# Side-chain swaps in a minibinder for (4S)-4-hydroxy-5-phosphonooxypentane-2,3-dione isomerase

The target is (4S)-4-hydroxy-5-phosphonooxypentane-2,3-dione isomerase from Pseudomonadota.

Target sequence: MTRFAILVTITLKPGMAEEFKPHILANAEAAVRNEADCHQFNVLQSENDPDTFFLYEVYTDSAALAVHRETPHYKKCRADIGDMVAKRNIQPVIMLNP

Starting binder: MSDKEFLEAFKNAFKKKAPDIEGKFHGAEQKKNQALFVDIQFQVNGKTKITDLDVKKSEFAKYLSEEFIKELIKEVLQ

A model of the two together, with the target as the first chain:
Amino acid sequence: MTRFAILVTITLKPGMAEEFKPHILANAEAAVRNEADCHQFNVLQSENDPDTFFLYEVYTDSAALAVHRETPHYKKCRADIGDMVAKRNIQPVIMLNP
Amino acid sequence: MSDKEFLEAFKNAFKKKAPDIEGKFHGAEQKKNQALFVDIQFQVNGKTKITDLDVKKSEFAKYLSEEFIKELIKEVLQ
Repeated sequence: MTRFAILVTITLKPGMAEEFKPHILANAEAAVRNEADCHQFNVLQSENDPDTFFLYEVYTDSAALAVHRETPHYKKCRADIGDMVAKRNIQPVIMLNP
Repeated sequence: MSDKEFLEAFKNAFKKKAPDIEGKFHGAEQKKNQALFVDIQFQVNGKTKITDLDVKKSEFAKYLSEEFIKELIKEVLQ
């Protein structure tokens, strides 16, 4: 059974990384803890550019992503980080393993 | 125009132009920049398309314009 995932690239405005981290980490932790259909939520920081982050999010299906987007923790995170982000790209993907 | 009224007007403008495209729209006020996020997930031909927007309140008319809605539909259908 294939799962639905997204690959997110977030480029922050210069120097925003330390302010950004607690918000995105709180969202990631809440998603895995509180959403039965969010199976994985990794937050990755680029080694070569501290203001670039990658998210790897795994859900049961695309409907589960929509549920995530309705949660209080998603809405709070999205609202709090809005002024920090210069660019955001989201790639829906099909997770072929496991 | 309130954030809620804008979101409903935006949904309706999209639905009027593209009634056969199913979308889930999520929005709330952003903390510091007098803006609203509008995060949208579409299902098109069995594929998920994602369009997430940061809408300044000064730009509500731009995002409700026929020009913007037509370009959004074009992007979603690619």

All structures and outcomes here come from computed predictions, and no affinity has been measured.

## The binder's second and third strands

The first variant changes glutamine 41 to tyrosine and isoleucine 50 to leucine. Gln41, on the second strand, hydrogen-bonds to the target's backbone at Ser62 and Ala66 and touches Leu65, while Ile50, on the third, rests on the target's Ile90 and Pro92. The modelled interaction gets much weaker, so the starting design remains the reference. No reliable binding arrangement emerges, leaving it unclear whether the bulky ring or the shifted branch is responsible.

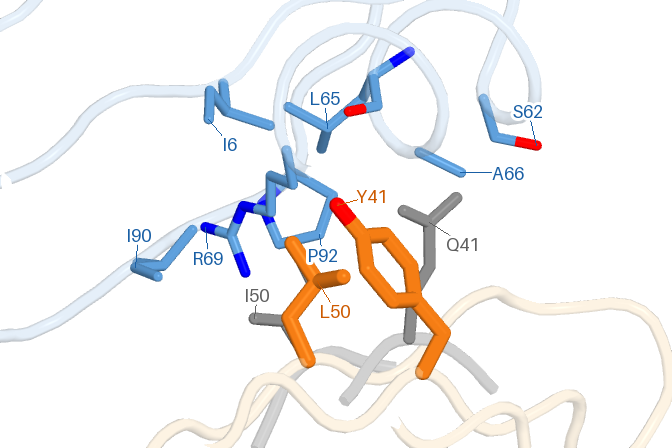
Glutamine 41 to tyrosine and isoleucine 50 to leucine, with old side chains gray, new ones orange, and target residues including Ser62, Ala66, Ile90 and Pro92 blue. In every panel, a dashed line is a polar contact in that particular model; only those that persist from model to model count as bonds in the text.

Next come glutamate 29 to isoleucine and aspartate 52 to glutamate. Glu29, on the first strand, only grazes the target's Ala79, whereas Asp52 forms salt bridges with the target's Arg69 and Arg88. Computed binding goes down. Glu52 keeps those bridges and adds packing on Ile90, but the binder's Leu53 loses its backbone hydrogen bond to the target's Arg78. The longer acid may displace the strand, though Ile29 could also contribute.

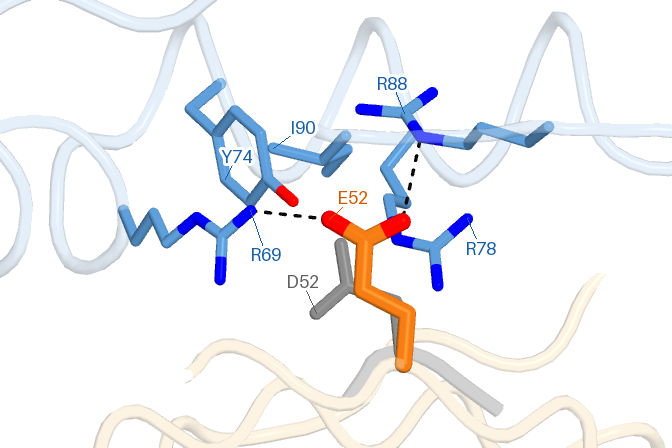
Aspartate 52 to glutamate, with the target's Arg69, Arg78, Arg88 and Ile90.

Another variant pairs isoleucine 40 to phenylalanine with aspartate 54 to serine. Ile40 hardly reaches the target's Arg69, and Asp54 makes a salt bridge with the target's Arg78. The pair is expected to hurt. Phe40 stays marginal and Ser54 finds no lasting partner. The missing charge is a plausible cause, although it is not tested separately.

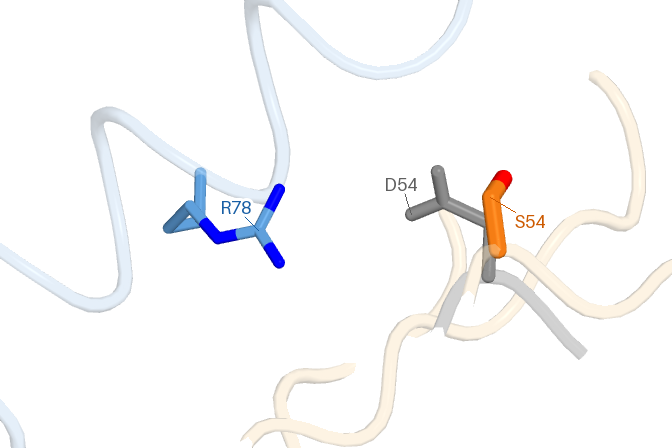
Aspartate 54 to serine, with the target's Arg78.

Aspartate 52 to glutamine, made alone, replaces the acid that pairs with the target's Arg69 and Arg88. This is predicted to be damaging. Gln52 touches the target's Ile90, but a neutral amide cannot form salt bridges, which suggests that charge matters here.

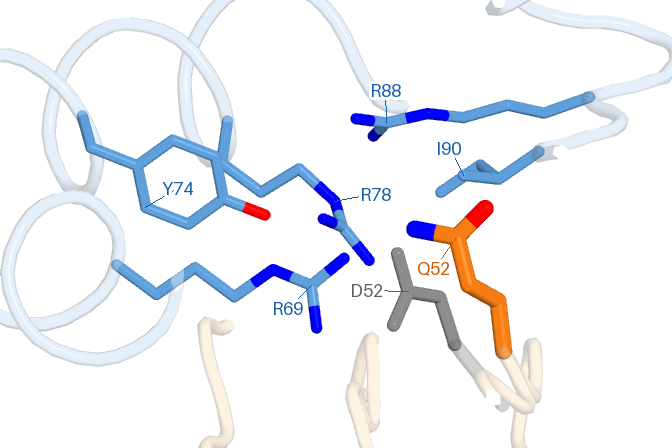
Aspartate 52 to glutamine, with the target's Arg69, Arg88 and Ile90.

Lysine 31 to arginine is combined with aspartate 39 to tryptophan. Lys31, in a loop, lies against the target's Asp80; Asp39 hydrogen-bonds to the target's Tyr74 and forms a salt bridge with Arg78. The modelled interaction weakens. Arg31 makes no consistent contact, and Trp39 settles on the target's Ala66 and Arg69. Its ring packing probably cannot replace the acid's polar bonds.

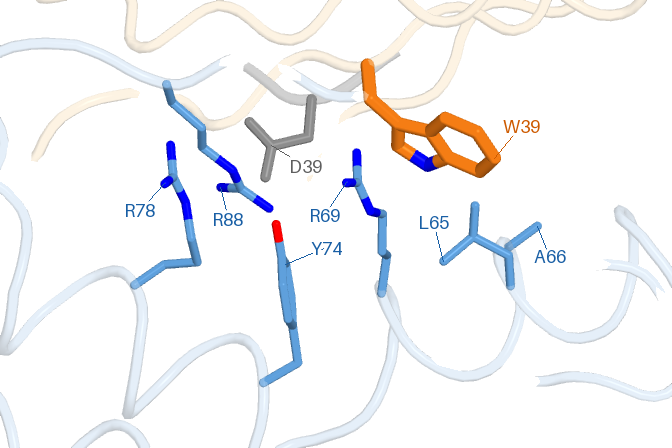
Aspartate 39 to tryptophan, with the target's Ala66, Arg69, Tyr74 and Arg78.

## Facing the target's helices

In the next variant the swaps are phenylalanine 37 to leucine and leucine 53 to phenylalanine. Phe37 lies on the target's Lys75 and Arg78, and Leu53 bonds to that arginine through its backbone. Computed binding drops. Leu37 keeps only Arg78, which Phe53 merely brushes. A flat ring at 37 may cover the long basic side chains better, but either swap could be at fault.

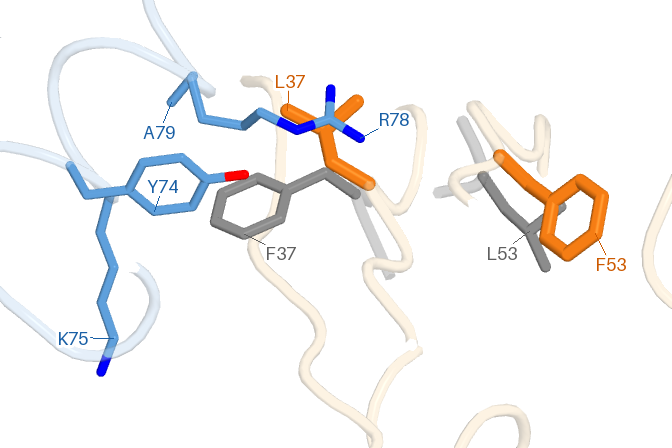
Phenylalanine 37 to leucine and leucine 53 to phenylalanine, with the target's Lys75 and Arg78.

Leucine 53 to tryptophan alters only that third-strand residue, whose contact with the target's Arg78 is through the main chain. The swap is expected to hurt. The complex cannot be modelled with confidence, so contacts offer no explanation; a large ring might disturb the binder's own packing.

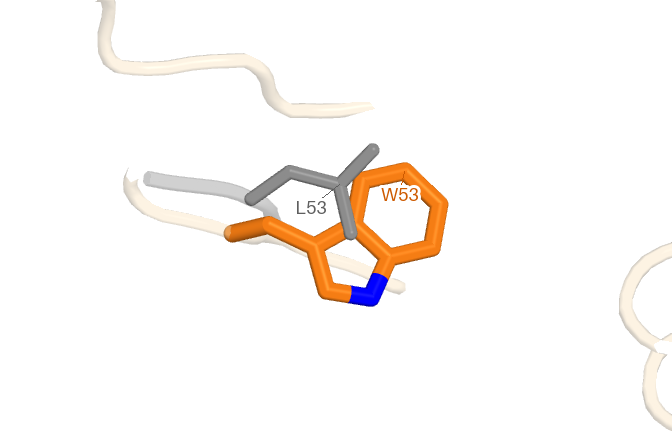
Leucine 53 to tryptophan, with no target residue near enough to be shown.

Phenylalanine 37 to asparagine is tried with glutamine 41 to isoleucine. These replace the ring over the target's Lys75 and Arg78 and the amide bonded to the target's backbone at Ser62 and Ala66. Together they are predicted to be damaging. Asn37 retains only Arg78, while Ile41 touches the target's Leu65 and Ala66 without hydrogen bonding. Either loss could account for the result.

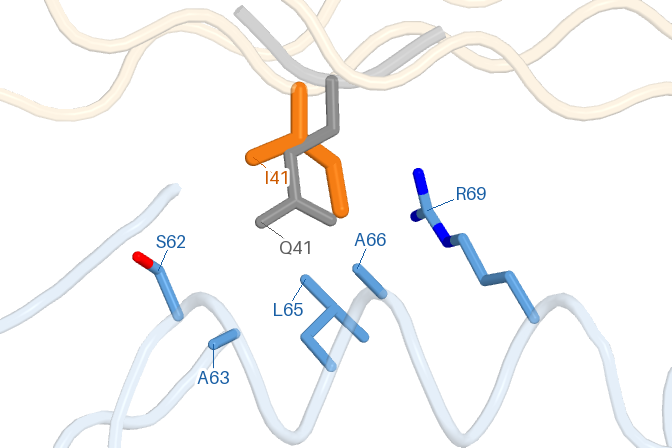
Glutamine 41 to isoleucine, with the target's Ser62, Leu65 and Ala66.

Glutamine 41 to isoleucine is then made alone, at the same contact with the target's Ser62, Leu65 and Ala66. It is predicted to be tolerated, with no clear gain, and is not kept. Ile41 nestles against the target's Leu65, Ala66 and Arg69, so nonpolar packing apparently compensates for the hydrogen bonds. This points to Asn37 as the likely liability in the previous pair.

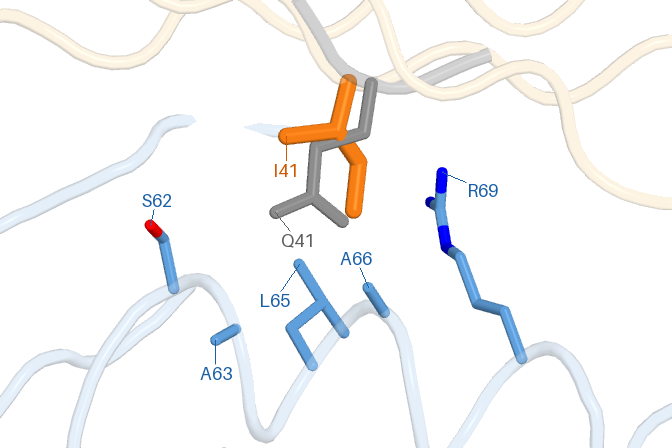
Glutamine 41 to isoleucine as a single swap, with the target's Leu65, Ala66 and Arg69.

A further variant carries asparagine 33 to histidine and aspartate 52 to glycine. Asn33, in the loop, touches the target's Asp83, and Asp52 pairs with the target's Arg69 and Arg88. Computed binding falls sharply, and the binder has no dependable placement. Glycine removes the charge and may loosen the strand, consistent with the glutamine result at 52, but the share due to His33 is unknown.

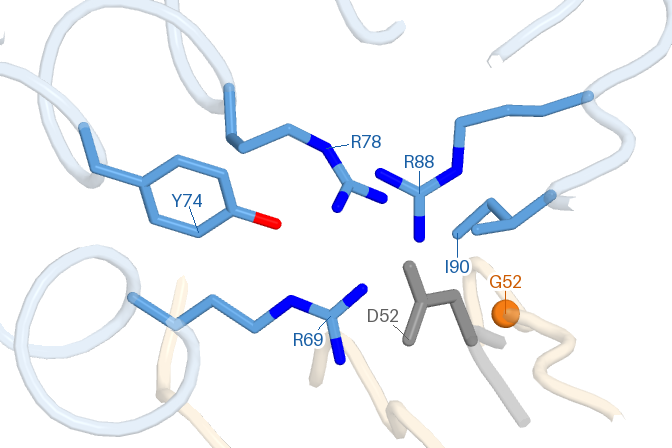
Aspartate 52 to glycine, with the target's Arg69 and Arg88.

## The first strand and its neighbours

Histidine 26 to tyrosine accompanies aspartate 39 to alanine. His26 sits on the target's Ala66, Arg69 and Glu70, and Asp39 engages the target's Tyr74 and Arg78. The modelled interaction gets weaker. Tyr26 loses Arg69, which Ala39 now touches, and the polar bonds at 39 disappear. Both replacements of Asp39 thus accompany a decline, suggesting that the acid is useful, though neither is isolated.

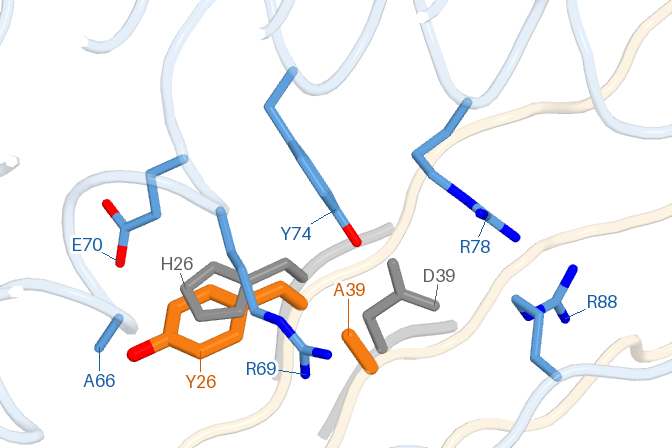
Histidine 26 to tyrosine and aspartate 39 to alanine, with the target's Ala66, Arg69, Glu70, Tyr74 and Arg78.

Glutamine 30 to alanine shortens a side chain that leans on the target's Ala79. Computed binding is essentially unchanged, and the reference stands. Ala30 scarcely reaches Ala79, but the binder's Lys31 takes up that contact, which may offset the loss.

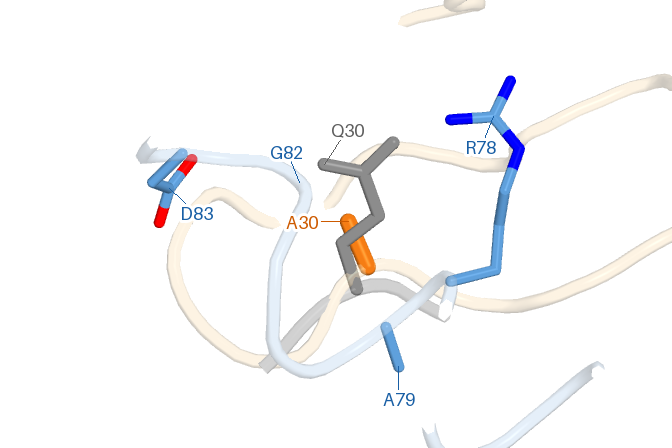
Glutamine 30 to alanine, with the target's Ala79 and nearby Arg78, Gly82 and Asp83.

Histidine 26 to phenylalanine comes with glutamine 43 to glutamate. His26 covers the target's Ala66, Arg69 and Glu70, while Gln43, on the second strand, hydrogen-bonds to the target's Ser62. The pair is predicted to be advantageous and becomes the new reference. Both positions keep their partners, so the contacts alone do not explain the gain. Phenylalanine may suit the nonpolar parts of this helix better, or the carboxylate may accept a stronger hydrogen bond.

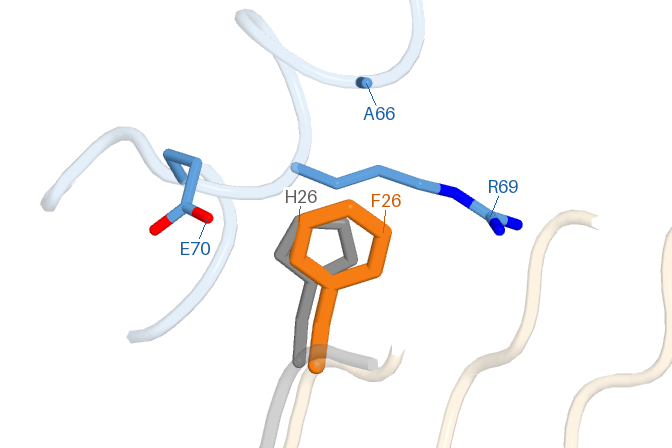
Histidine 26 to phenylalanine, with the target's Ala66, Arg69 and Glu70.

On that reference, alanine 35 to lysine changes a second-strand residue with no regular target contact. The modelled interaction gets much stronger, and the swap is carried forward. Lys35 forms a salt bridge with the target's Asp83, while the binder's Ala28 gains packing on the target's Lys75 and Arg78, and Gln30 bonds to the backbone of the target's Ala79. The long, positive side chain probably anchors this edge of the interface, outweighing some contacts lost nearby.

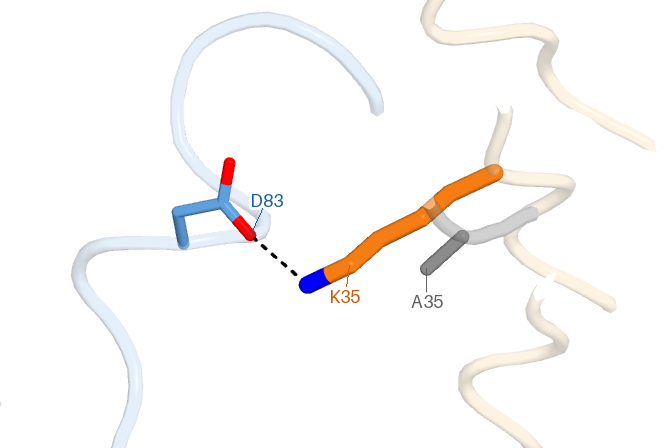
Alanine 35 to lysine, with the target's Asp83.

## The two ends of the interface

Glutamine 30 to phenylalanine is paired with threonine 48 to histidine. Gln30 now hydrogen-bonds to the target's Asp83 as well as the Ala79 backbone; Thr48, on the third strand, contacts the target's Phe4 and Ser62. The variant is predicted to be severely damaging. His48 adds packing on the target's Pro92 and a bond to Ser62, but Phe30 merely rests on the target's Ala79 and Gly82, and the binder's Ala28 loses its contacts. Since alanine at 30 was tolerated earlier, the trouble may be bulk at either position, or bonds that matter only with Lys35 present.

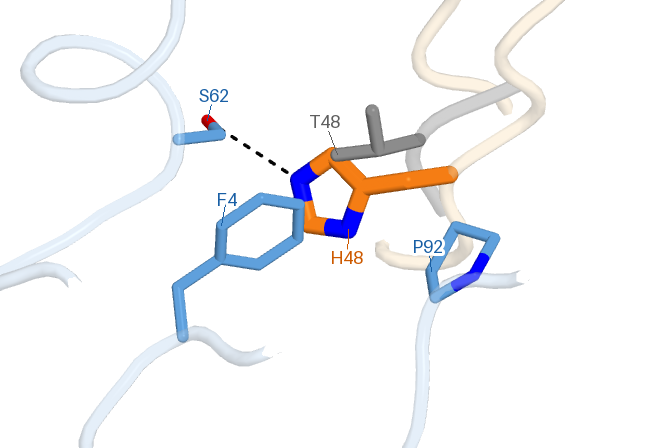
Threonine 48 to histidine, with the target's Phe4, Ser62 and Pro92.

The next swaps are isoleucine 50 to valine and leucine 53 to alanine. Ile50 lies on the target's Ile90 and Pro92, and Leu53 by now only skims the target's Arg78. They are expected to help, and both enter the reference. Val50 keeps the same partners, Ala53 has no stable contact, and the binder's Thr48 gains a hydrogen bond to the target's Ser62. Smaller side chains may let the strand sit more comfortably, though neither swap can be credited alone.

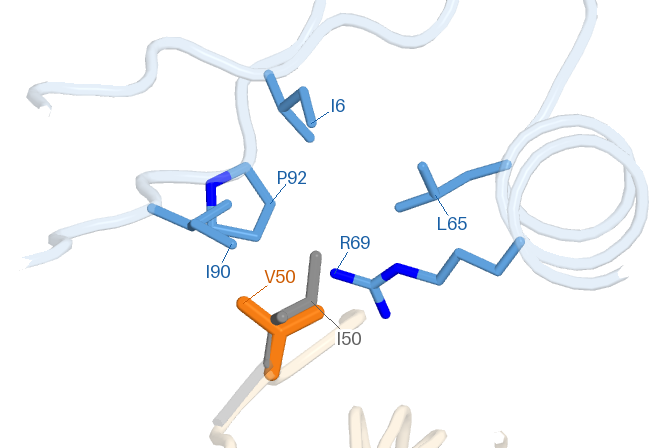
Isoleucine 50 to valine, with the target's Ile90, Pro92 and nearby Ile6.

Phenylalanine 26 to methionine is made with glutamate 29 to phenylalanine. Phe26 spans the target's Ala66, Arg69 and Glu70, whereas Glu29 has only a fleeting contact with the target's Ala79. Computed binding goes down steeply. Met26 holds only Glu70, Phe29 finds no partner, and the binder's Gln30 loses its hydrogen bonds. A flexible chain probably covers the helix less well than a ring, and Phe29 may also unsettle the strand.

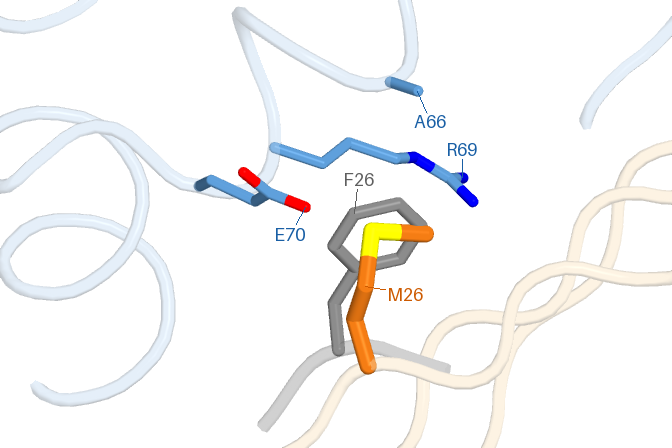
Phenylalanine 26 to methionine, with the target's Ala66, Arg69 and Glu70.

Glutamate 29 to serine is combined with aspartate 54 to glutamate. Glu29 is marginal beside the target's Ala79, and Asp54 pairs with the target's Arg78. The modelled interaction is weaker, so neither swap is kept. Ser29 remains peripheral, while Glu54 loses the salt bridge and approaches the target's Asp83. The extra methylene appears to carry the negative charge toward a repulsive neighbour.

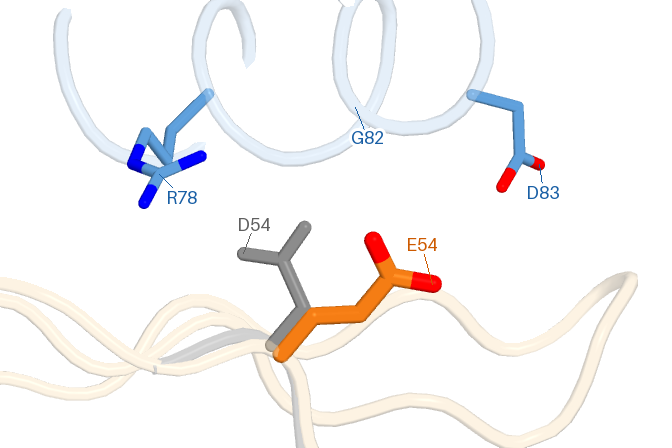
Aspartate 54 to glutamate, with the target's Arg78 and Asp83.

## What this target wants

The best design carries histidine 26 to phenylalanine, alanine 35 to lysine, glutamine 43 to glutamate, isoleucine 50 to valine and leucine 53 to alanine. Its interface is modelled with confidence, and its predicted binding is far stronger than that of the starting design.

Final binder: MSDKEFLEAFKNAFKKKAPDIEGKFFGAEQKKNQKLFVDIQFEVNGKTKVTDADVKKSEFAKYLSEEFIKELIKEVLQ

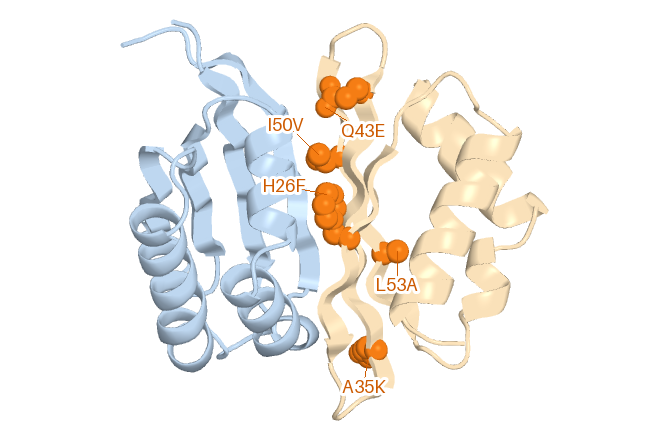
The whole final complex, with the target pale blue, the binder pale orange, and side chains that differ from the start as orange spheres.

The predictions favor matched charges on the binder's second and third strands. Aspartates at 39, 52 and 54 face the target's Arg78 and Arg88, with Asp39 also bonding to Tyr74. Lysine at binder position 35, the clearest single gain, meets the target's Asp83, supported by the binder's Gln30 and Asn33.

Around these charges, the models prefer phenylalanine at binder position 26, over the target's Ala66, Arg69 and Glu70, and at 37, over the target's Arg78, Ala79 and Gly82. A compact valine at 50 suits the target's Ile90 and Pro92, alongside a small residue at 53. The binder's Glu43 and Thr48 hydrogen-bond to the target's Ser62, and position 41 accepted either glutamine or isoleucine in the starting design.

The predictions argue against neutralizing or lengthening the aspartates, replacing the phenylalanines with nonaromatic side chains, and putting large rings at 53. They also caution against rings at 30, 41 and 48. Most of these warnings come from paired swaps; only those against Gln52 and Trp53 rest on a swap made alone.